Scientist: The target is an N-acetyltransferase from Mucilaginibacter, possibly one domain of it. The site is a face of beta strands, bordered by loops, a helix and an acidic tail.

The target sequence is: MNPLNPIIVLIKNEERHHAGSFYVEEDGKRVAEMRYLIRDGIMNIYHTEVKPDLGGHKIGFQLVETGVKFARENNLQILPTCSFARSVFDRTPEFADVRVQEEEE

The starting minibinder, 91 residues long, is: PPEERRERLVREFERVLDSDDPTEVLWEFLQLRHRLMRAEKRGKGGDELSRLIKRLDRVIDNMPDDQEKMKEVIREIAEALREALRRRRRQ

This is the structural model for those sequences.
């Protein structure tokens, strides 16, 4: 058990021209990122990268969760294009409120 | 009908190629990929559509951070695929 339980991972956001990235740094190095593009009220999450073996999916999930909170605050819907984001949404019913609805059939 | 679907795809790739704005190019590319995925889920296009989506996903997985390089990569694949679709029509 780590008695100085690390501060919850600090997730930073950089947005330029409606494109951006949520990312995590350790010692000045980017160890995880989630890239997105915003257009017409849709946040398309198209790339997620996490350094291997950082405790599994915890950082990746936190990145997606941060994106969901951002979308709620900005009245956006999310299209999870990358497979990681898609799997998170598939497993997390609590995020369904911001997921782009599929075409009705 | 397959010929009409091919013509729509050609026009969609032309739309990607019409812009010089990197974020517009990226947006159109991602939207096109999404429409192809929906078509694949409905059983359209068979193995050819699946292979096309895999090619797009490889580009997305290796997307450069630099906006101009990103635009170049997307335009290169869009040009190649548009030309391939047009050649089939000429047969």
């Amino acid at each position: 058990m780590n008695p100085l339980n690390p501060i919850i991972v600090l997730i930073k956001n950089e947005e330029r021209h409606h494109a951006g990235s949520f990312y995590v740094e350790e010692d000045g190095k980017r160890v995880a990122e989630m890239r997105y593009l915003i257009r017409d009220g849709i946040m398309n999450i198209y790339h997620t990268e996490v350094k291997p073996d950082l405790g599994g999916h915890k950082i990746g999930f936190q990145l997606v969760e941060t994106g969901v909170k951002f979308a709620r605050e900005n009245n956006l819907q999310i299209l999870p294009t990358c497979s990681f984001a898609r799997s998170v949404f598939d497993r997390t019913p609590e995020f369904a409120d911001v997921r782009v609805q599929e075409e009705e059939e | 009908p397959p010929e009409e679907r091919r013509e729509r795809l050609v026009r969609e790739f032309e739309r990607v190629l019409d812009s010089d704005d990197p974020t517009e190019v990226l947006w159109e590319f991602l939207q096109l990929r999404h429409r192809l995925m929906r078509a694949e889920k409905r059983g359209k296009g068979g193995d050819e559509l699946s292979r096309l989506i895999k090619r797009l996903d490889r580009v997305i997985d290796n997307m450069p951070d630099d906006q101009e390089k990103m635009k170049e990569v997307i335009r290169e694949i869009a040009e190649a695929l548009r030309e391939a679709l047009r050649r089939r029509r000429r047969q």

Colleague: Every structure and binding verdict here comes from prediction, not measurement. The binder's helix 2 lays L26, W27 and L30 across target L37, R39, I42, N44 and Y46, with I60 joining from helix 3. Each variant modifies the working design, meaning the best so far, and only improvements carry forward.

Scientist: Would you expect E24->R, L26->F and L30->F to help this binder engage the target?

Colleague: No, they should hinder engagement greatly. Binder E24 originally forms a salt bridge with target R39, and both leucines rest against target Y46. Charge repulsion and crowding are plausible, but the variant cannot be placed reliably, so its contacts are unknown.

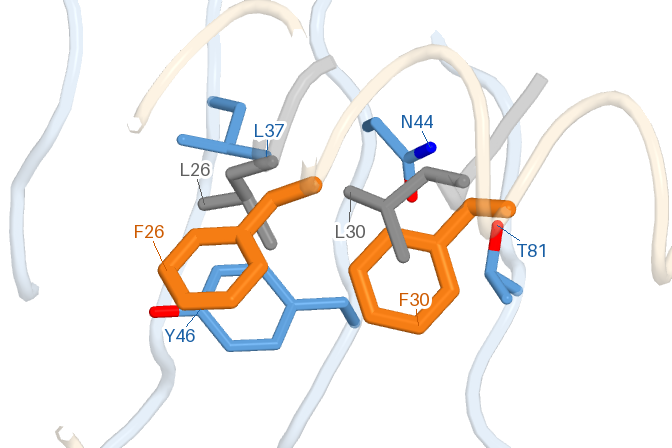
Binder L30->F and L26->F, with old side chains gray, new ones orange, and target L37, N44, Y46 and T81 blue. Each close-up shows one of several predicted models, with close polar atoms joined by dashes; the discussion ignores those that don't recur across predictions.

Scientist: How do you rate T23->D, R42->E and D61->H?

Colleague: Harmful to predicted binding, most likely. The binder shifts, keeping position 23 against target L37, while H61 gains a hydrogen bond to target H47. Position 42 trades a salt bridge with target E103 for a like charge near target E104, which may contribute.

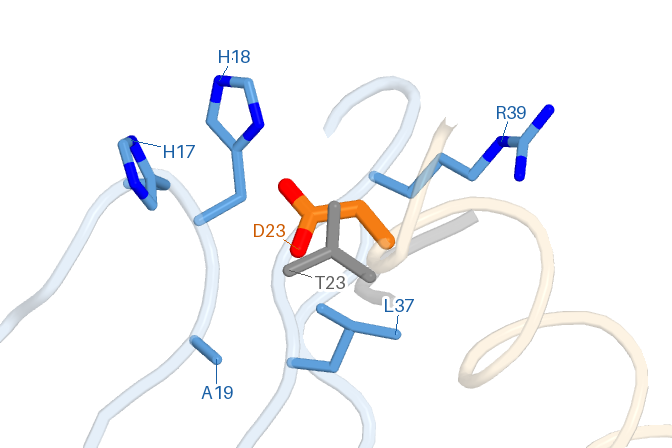
Binder T23->D beside target H17, H18, A19, L37 and R39.

Scientist: Predict the consequence of W27->V, L30->M and R38->Q.

Colleague: Probably far weaker engagement, with no dependable placement. Binder W27 spans target L37, R39 and I42, and L30 meets target N44 and Y46, while R38 has no stable partner. Valine cannot cover what a tryptophan ring does, a likely cost, though not isolated here.

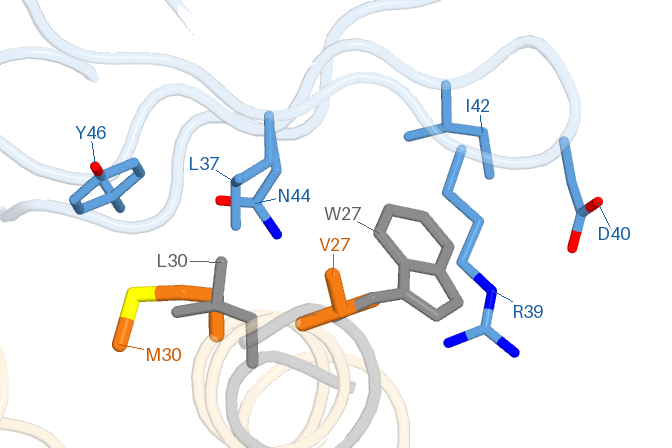
Binder L30->M and W27->V near target L37, R39, I42, N44 and Y46.

Scientist: Does the variant with L30->F, R38->K and R42->S bind better or worse than the working design?

Colleague: Far worse, by prediction. F30 adds target T81 to the leucine's contacts, and K38 pairs with target E105, while S42 gives up the bridge to target E103. The contacts hardly explain so large a drop; perhaps the ring is too bulky.

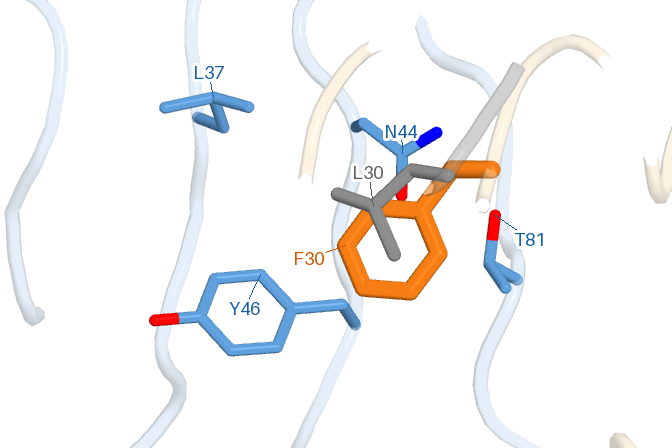
Binder L30->F among target L37, N44, Y46 and T81.

Scientist: Do L30->I, R35->K and I74->L strengthen the binder's hold?

Colleague: No, modelled binding gets much weaker, and no trustworthy arrangement emerges. Of the original residues, only L30 steadily touches the target, at N44 and Y46. Isoleucine's shape may fit poorly there, or the other mutations may disturb the binder itself.

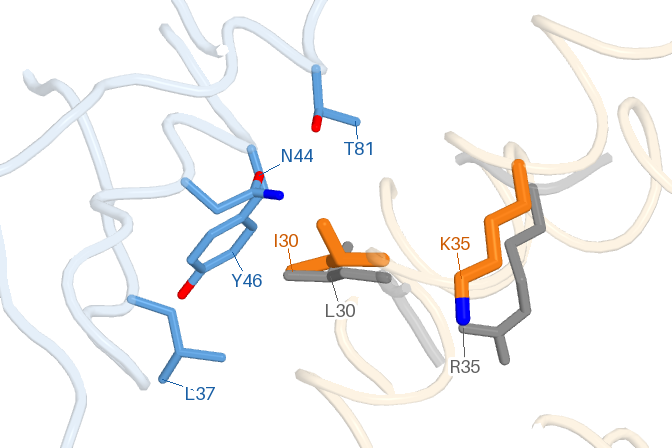
Binder L30->I and R35->K with target L37, N44, Y46 and T81.

Scientist: Would you expect L26->I, D61->N and P64->Y to help?

Colleague: No, they should hinder engagement. Loop residue Y64 reaches target H17 and A19, and N61 hydrogen-bonds to target R35. But the binder shifts, I26 loses target Y46, and binder E24 loses its bridge to target R39. The peripheral gains apparently fail to offset the losses along helix 2.

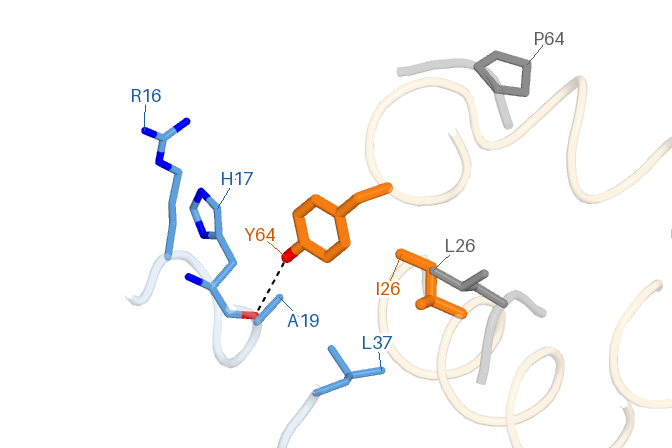
Binder P64->Y and L26->I near target R16, H17, A19 and L37, with the old binder overlaid on the new pose.

Scientist: Rate Q31->R on its own.

Colleague: Most likely harmful to computed binding. On helix 2, Q31 grazes target N44 and L79, whereas arginine finds no lasting partner. A charged group may be poorly suited beside that hydrophobic leucine.

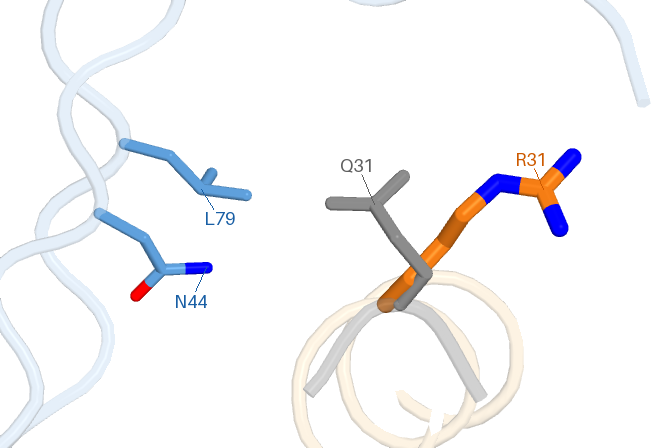
Binder Q31->R beside target N44 and L79.

Scientist: What do you predict for Q31->M, M37->E and K41->R?

Colleague: Probably stronger engagement, so all three enter the working design. M31 settles against target L79, which glutamine only brushes. E37 just reaches target R86, and R41 approaches the like-charged target R99. Methionine's hydrophobic contact is an appealing explanation, but its share cannot be separated.

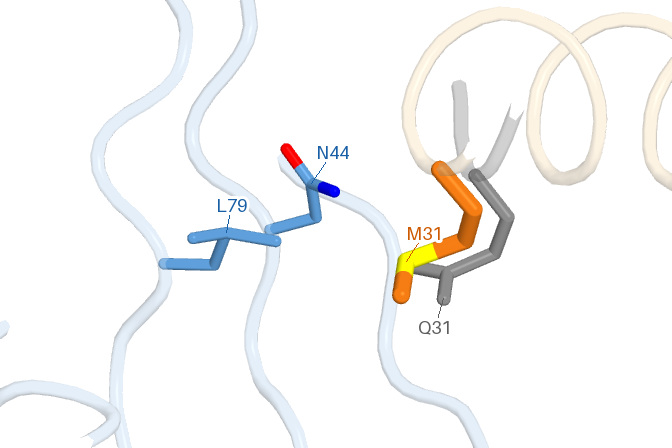
Binder Q31->M beside target N44 and L79.

Scientist: Is binding better or worse with E24->N, R33->K and R38->Y?

Colleague: Worse; predicted binding drops. N24 reduces the salt bridge with target R39 to a hydrogen bond. K33 leaves target R86 for the backbone of target T81, and Y38 leans on target E102. Binder D57 also loses its bridge to target R86, so lost charge pairing may contribute.

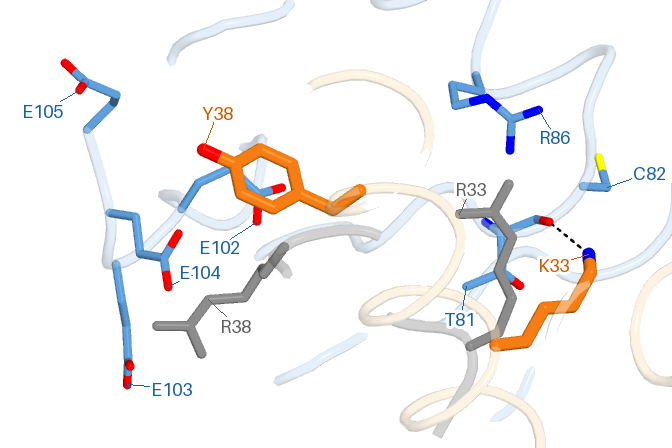
Binder R38->Y and R33->K near target T81, R86 and E102 through E105.

Scientist: Does I60->M strengthen the hold?

Colleague: No, computed binding stays roughly where it is. Binder I60 touches target Y46 and T81; methionine keeps T81 and makes a backbone hydrogen bond to target H47. It looks like an even exchange, and isoleucine stays.

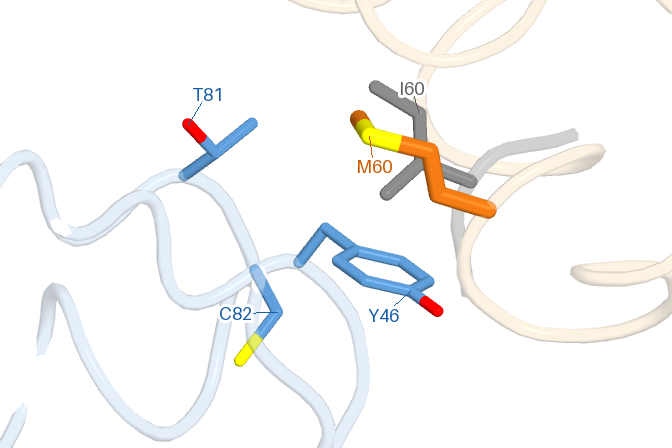
Binder I60->M near target Y46, T81 and C82.

Scientist: Would you expect L30->V to help?

Colleague: Yes, it should help, and it joins the working design. Valine keeps target Y46 and T81 but releases target N44. Binder R33 now hydrogen-bonds to the backbone of target Y46, and binder H34 moves from target L79 to T81 and E102. The shorter side chain seems to let its neighbours settle better.

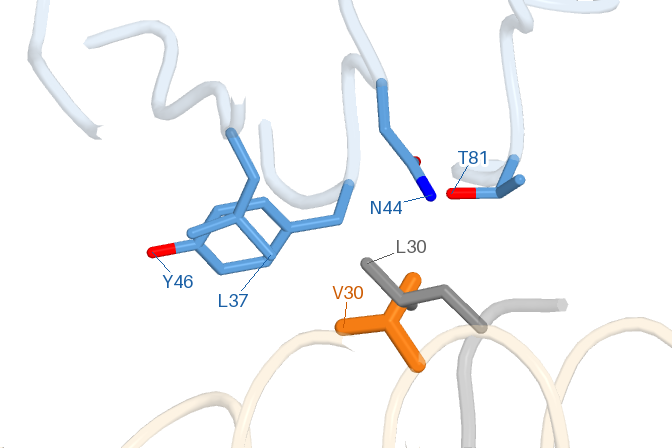
Binder L30->V among target L37, N44, Y46 and T81.

Scientist: How do you rate D47->R, Q67->I and E68->D?

Colleague: Neutral, most likely, for predicted binding. These positions on helices 3 and 4 lie largely outside the interface, with only Q67 skimming target H17 beforehand. Binder D65 loses its salt bridge to target R16 at no evident cost.

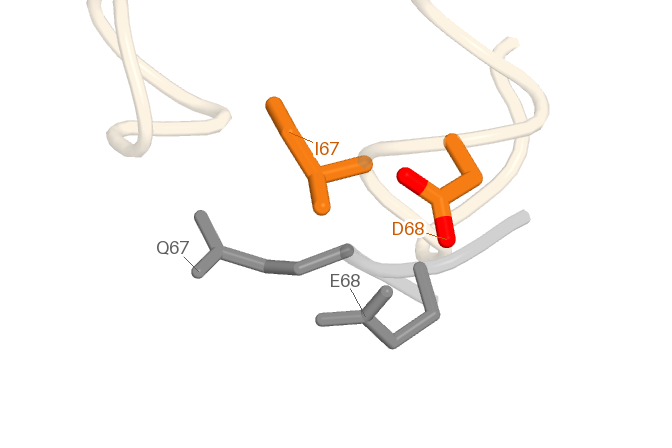
Binder Q67->I and E68->D, with the old binder overlaid on the new pose and no target residue close enough to draw.

Scientist: Predict the consequence of R42->G.

Colleague: Probably no change in engagement. Binder R42 lies against target E105 and hydrogen-bonds to its backbone; glycine does neither. The tip of the target's tail may be too mobile to offer much anchorage.

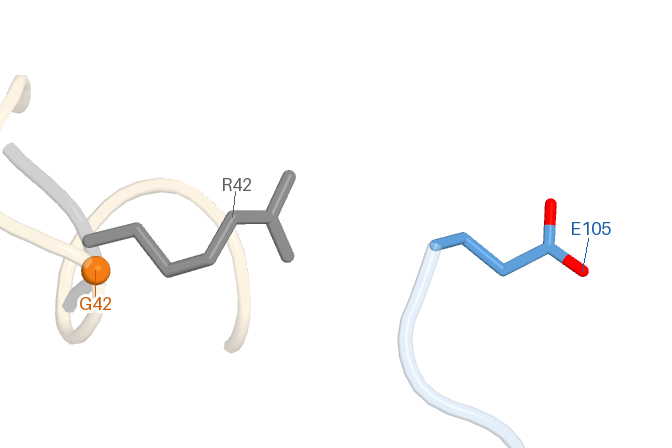
Binder R42->G beside target E105.

Scientist: Does the E24->Y, R42->M and M63->Q variant bind better or worse?

Colleague: Neither, it is predicted to be about the same. Y24 lies along target R39, whose salt bridges to binder E24 and E28 disappear, while M42 and Q63 find no stable partners. An aromatic ring against arginine may compensate for the lost charges.

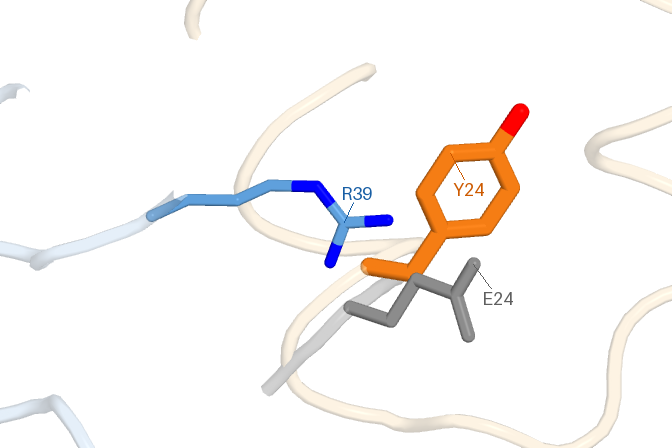
Binder E24->Y beside target R39.

Scientist: Do V30->L, R42->Y and I60->W strengthen the hold?

Colleague: No, expected binding gets much weaker. L30 swaps target T81 for L37, Y42 loses target E105, and W60 retains target Y46. Binder L26 and R33 both lose their contacts with that tyrosine, suggesting that bulk at 30, 60 or both pushes them away.

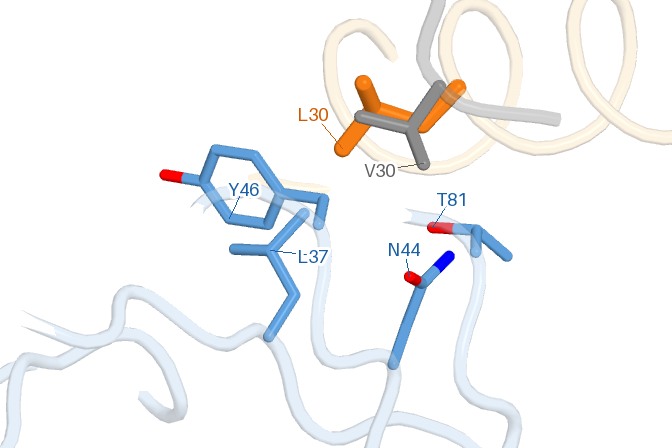
Binder V30->L among target L37, N44, Y46 and T81.

Scientist: Would you expect E24->Q, E28->D and R33->E to help?

Colleague: No, they should hinder engagement. Both salt bridges to target R39 go: Q24 still hydrogen-bonds to it, but the shorter D28 makes no steady contact. E33 also lacks arginine's bond to the backbone of target Y46, since a carboxylate cannot donate one. Either loss could matter.

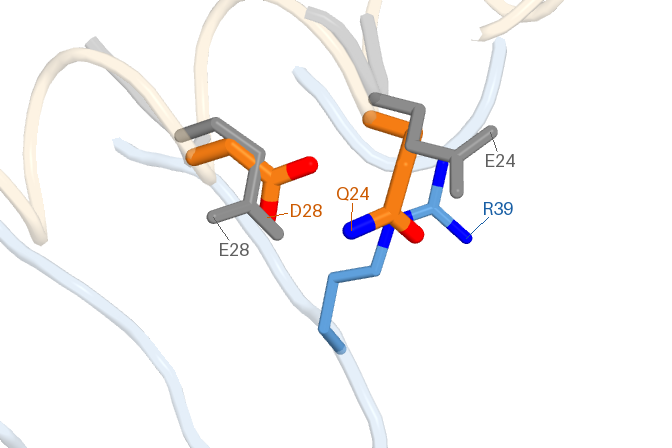
Binder E24->Q and E28->D beside target R39.

Scientist: Rate D65->S as a modification.

Colleague: Most likely neutral for modelled binding. This loop aspartate pairs with target R16 but also sits near the like-charged target E14. Serine merely brushes target R35, so losing both attraction and repulsion may cancel out.

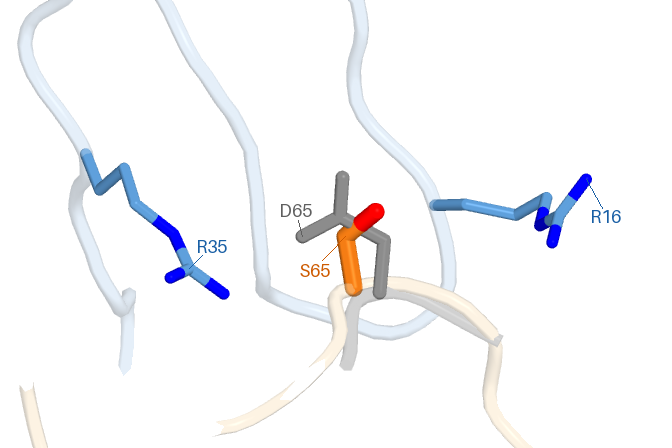
Binder D65->S near target R16 and R35.

Scientist: What do you predict for R42->A?

Colleague: Probably unchanged engagement. Alanine, like glycine, drops the contacts with target E105, reinforcing the inference that this arginine adds little to the working design.

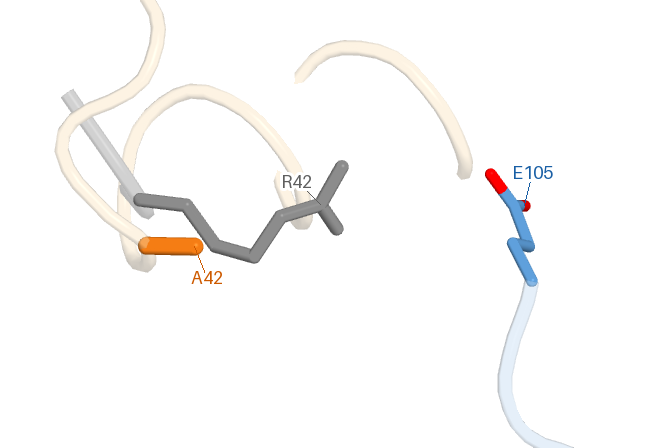
Binder R42->A beside target E105.

Scientist: Is binding better or worse with V16->A, T23->N and D57->N?

Colleague: Better; predicted binding improves, and all three are kept. N23 preserves threonine's hydrogen bond to the backbone of target H17 while resting against target L37 instead of H18. Positions 16 and 57 have no steady partners before or after, and bonds to target H47 and R16 disappear elsewhere, so the contacts do not clearly explain the gain.

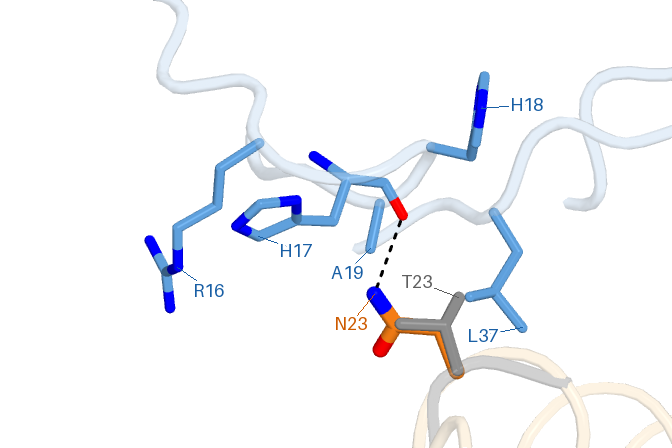
Binder T23->N near target R16, H17, H18, A19 and L37.

Scientist: Which design comes out best overall?

Colleague: The one carrying V16->A, T23->N, L30->V, Q31->M, M37->E, K41->R and D57->N. It is predicted to bind far better than the start, with a confidently modelled interface.

Its sequence is: PPEERRERLVREFERALDSDDPNEVLWEFVMLRHRLERAERRGKGGDELSRLIKRLNRVIDNMPDDQEKMKEVIREIAEALREALRRRRRQ

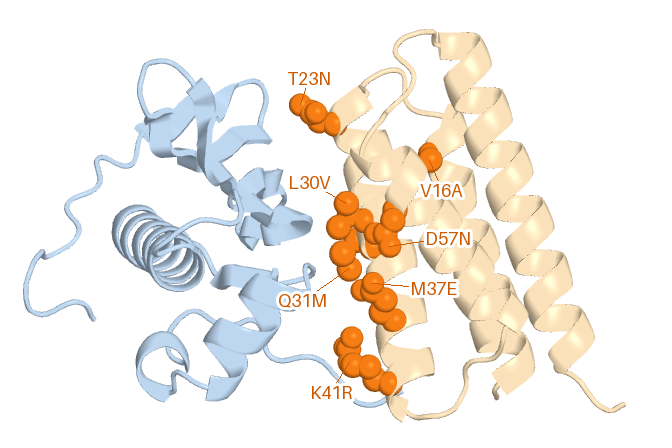
The whole final complex, with the target pale blue, the binder pale orange and side chains that differ from the start as orange spheres.

Scientist: So what does this target want from a binder?

Colleague: The predictions favor a closely fitted hydrophobic face on helix 2. Binder L26 covers target L37 and Y46, the broad W27 ring spans target L37, R39, I42 and N44, and I60 supports target Y46 from helix 3. The clearest single gain is a small valine at binder position 30, against target Y46 and T81. At position 31, nonpolar methionine appears to suit target L79.

Around that core, they favor polar partners: binder N23 and R33 bonding to the backbones of target H17 and Y46, binder E28 pairing with target R39, and binder H34 and R38 meeting target E102. Binder positions 42 and 65 tolerate small replacements.

They disfavor arginine at binder position 31 and, judging from combined mutations, shrinking W27 or stripping the salt bridges to target R39 together with binder R33's hydrogen bond. Above all, they argue against extra bulk around target Y46, especially at binder position 30.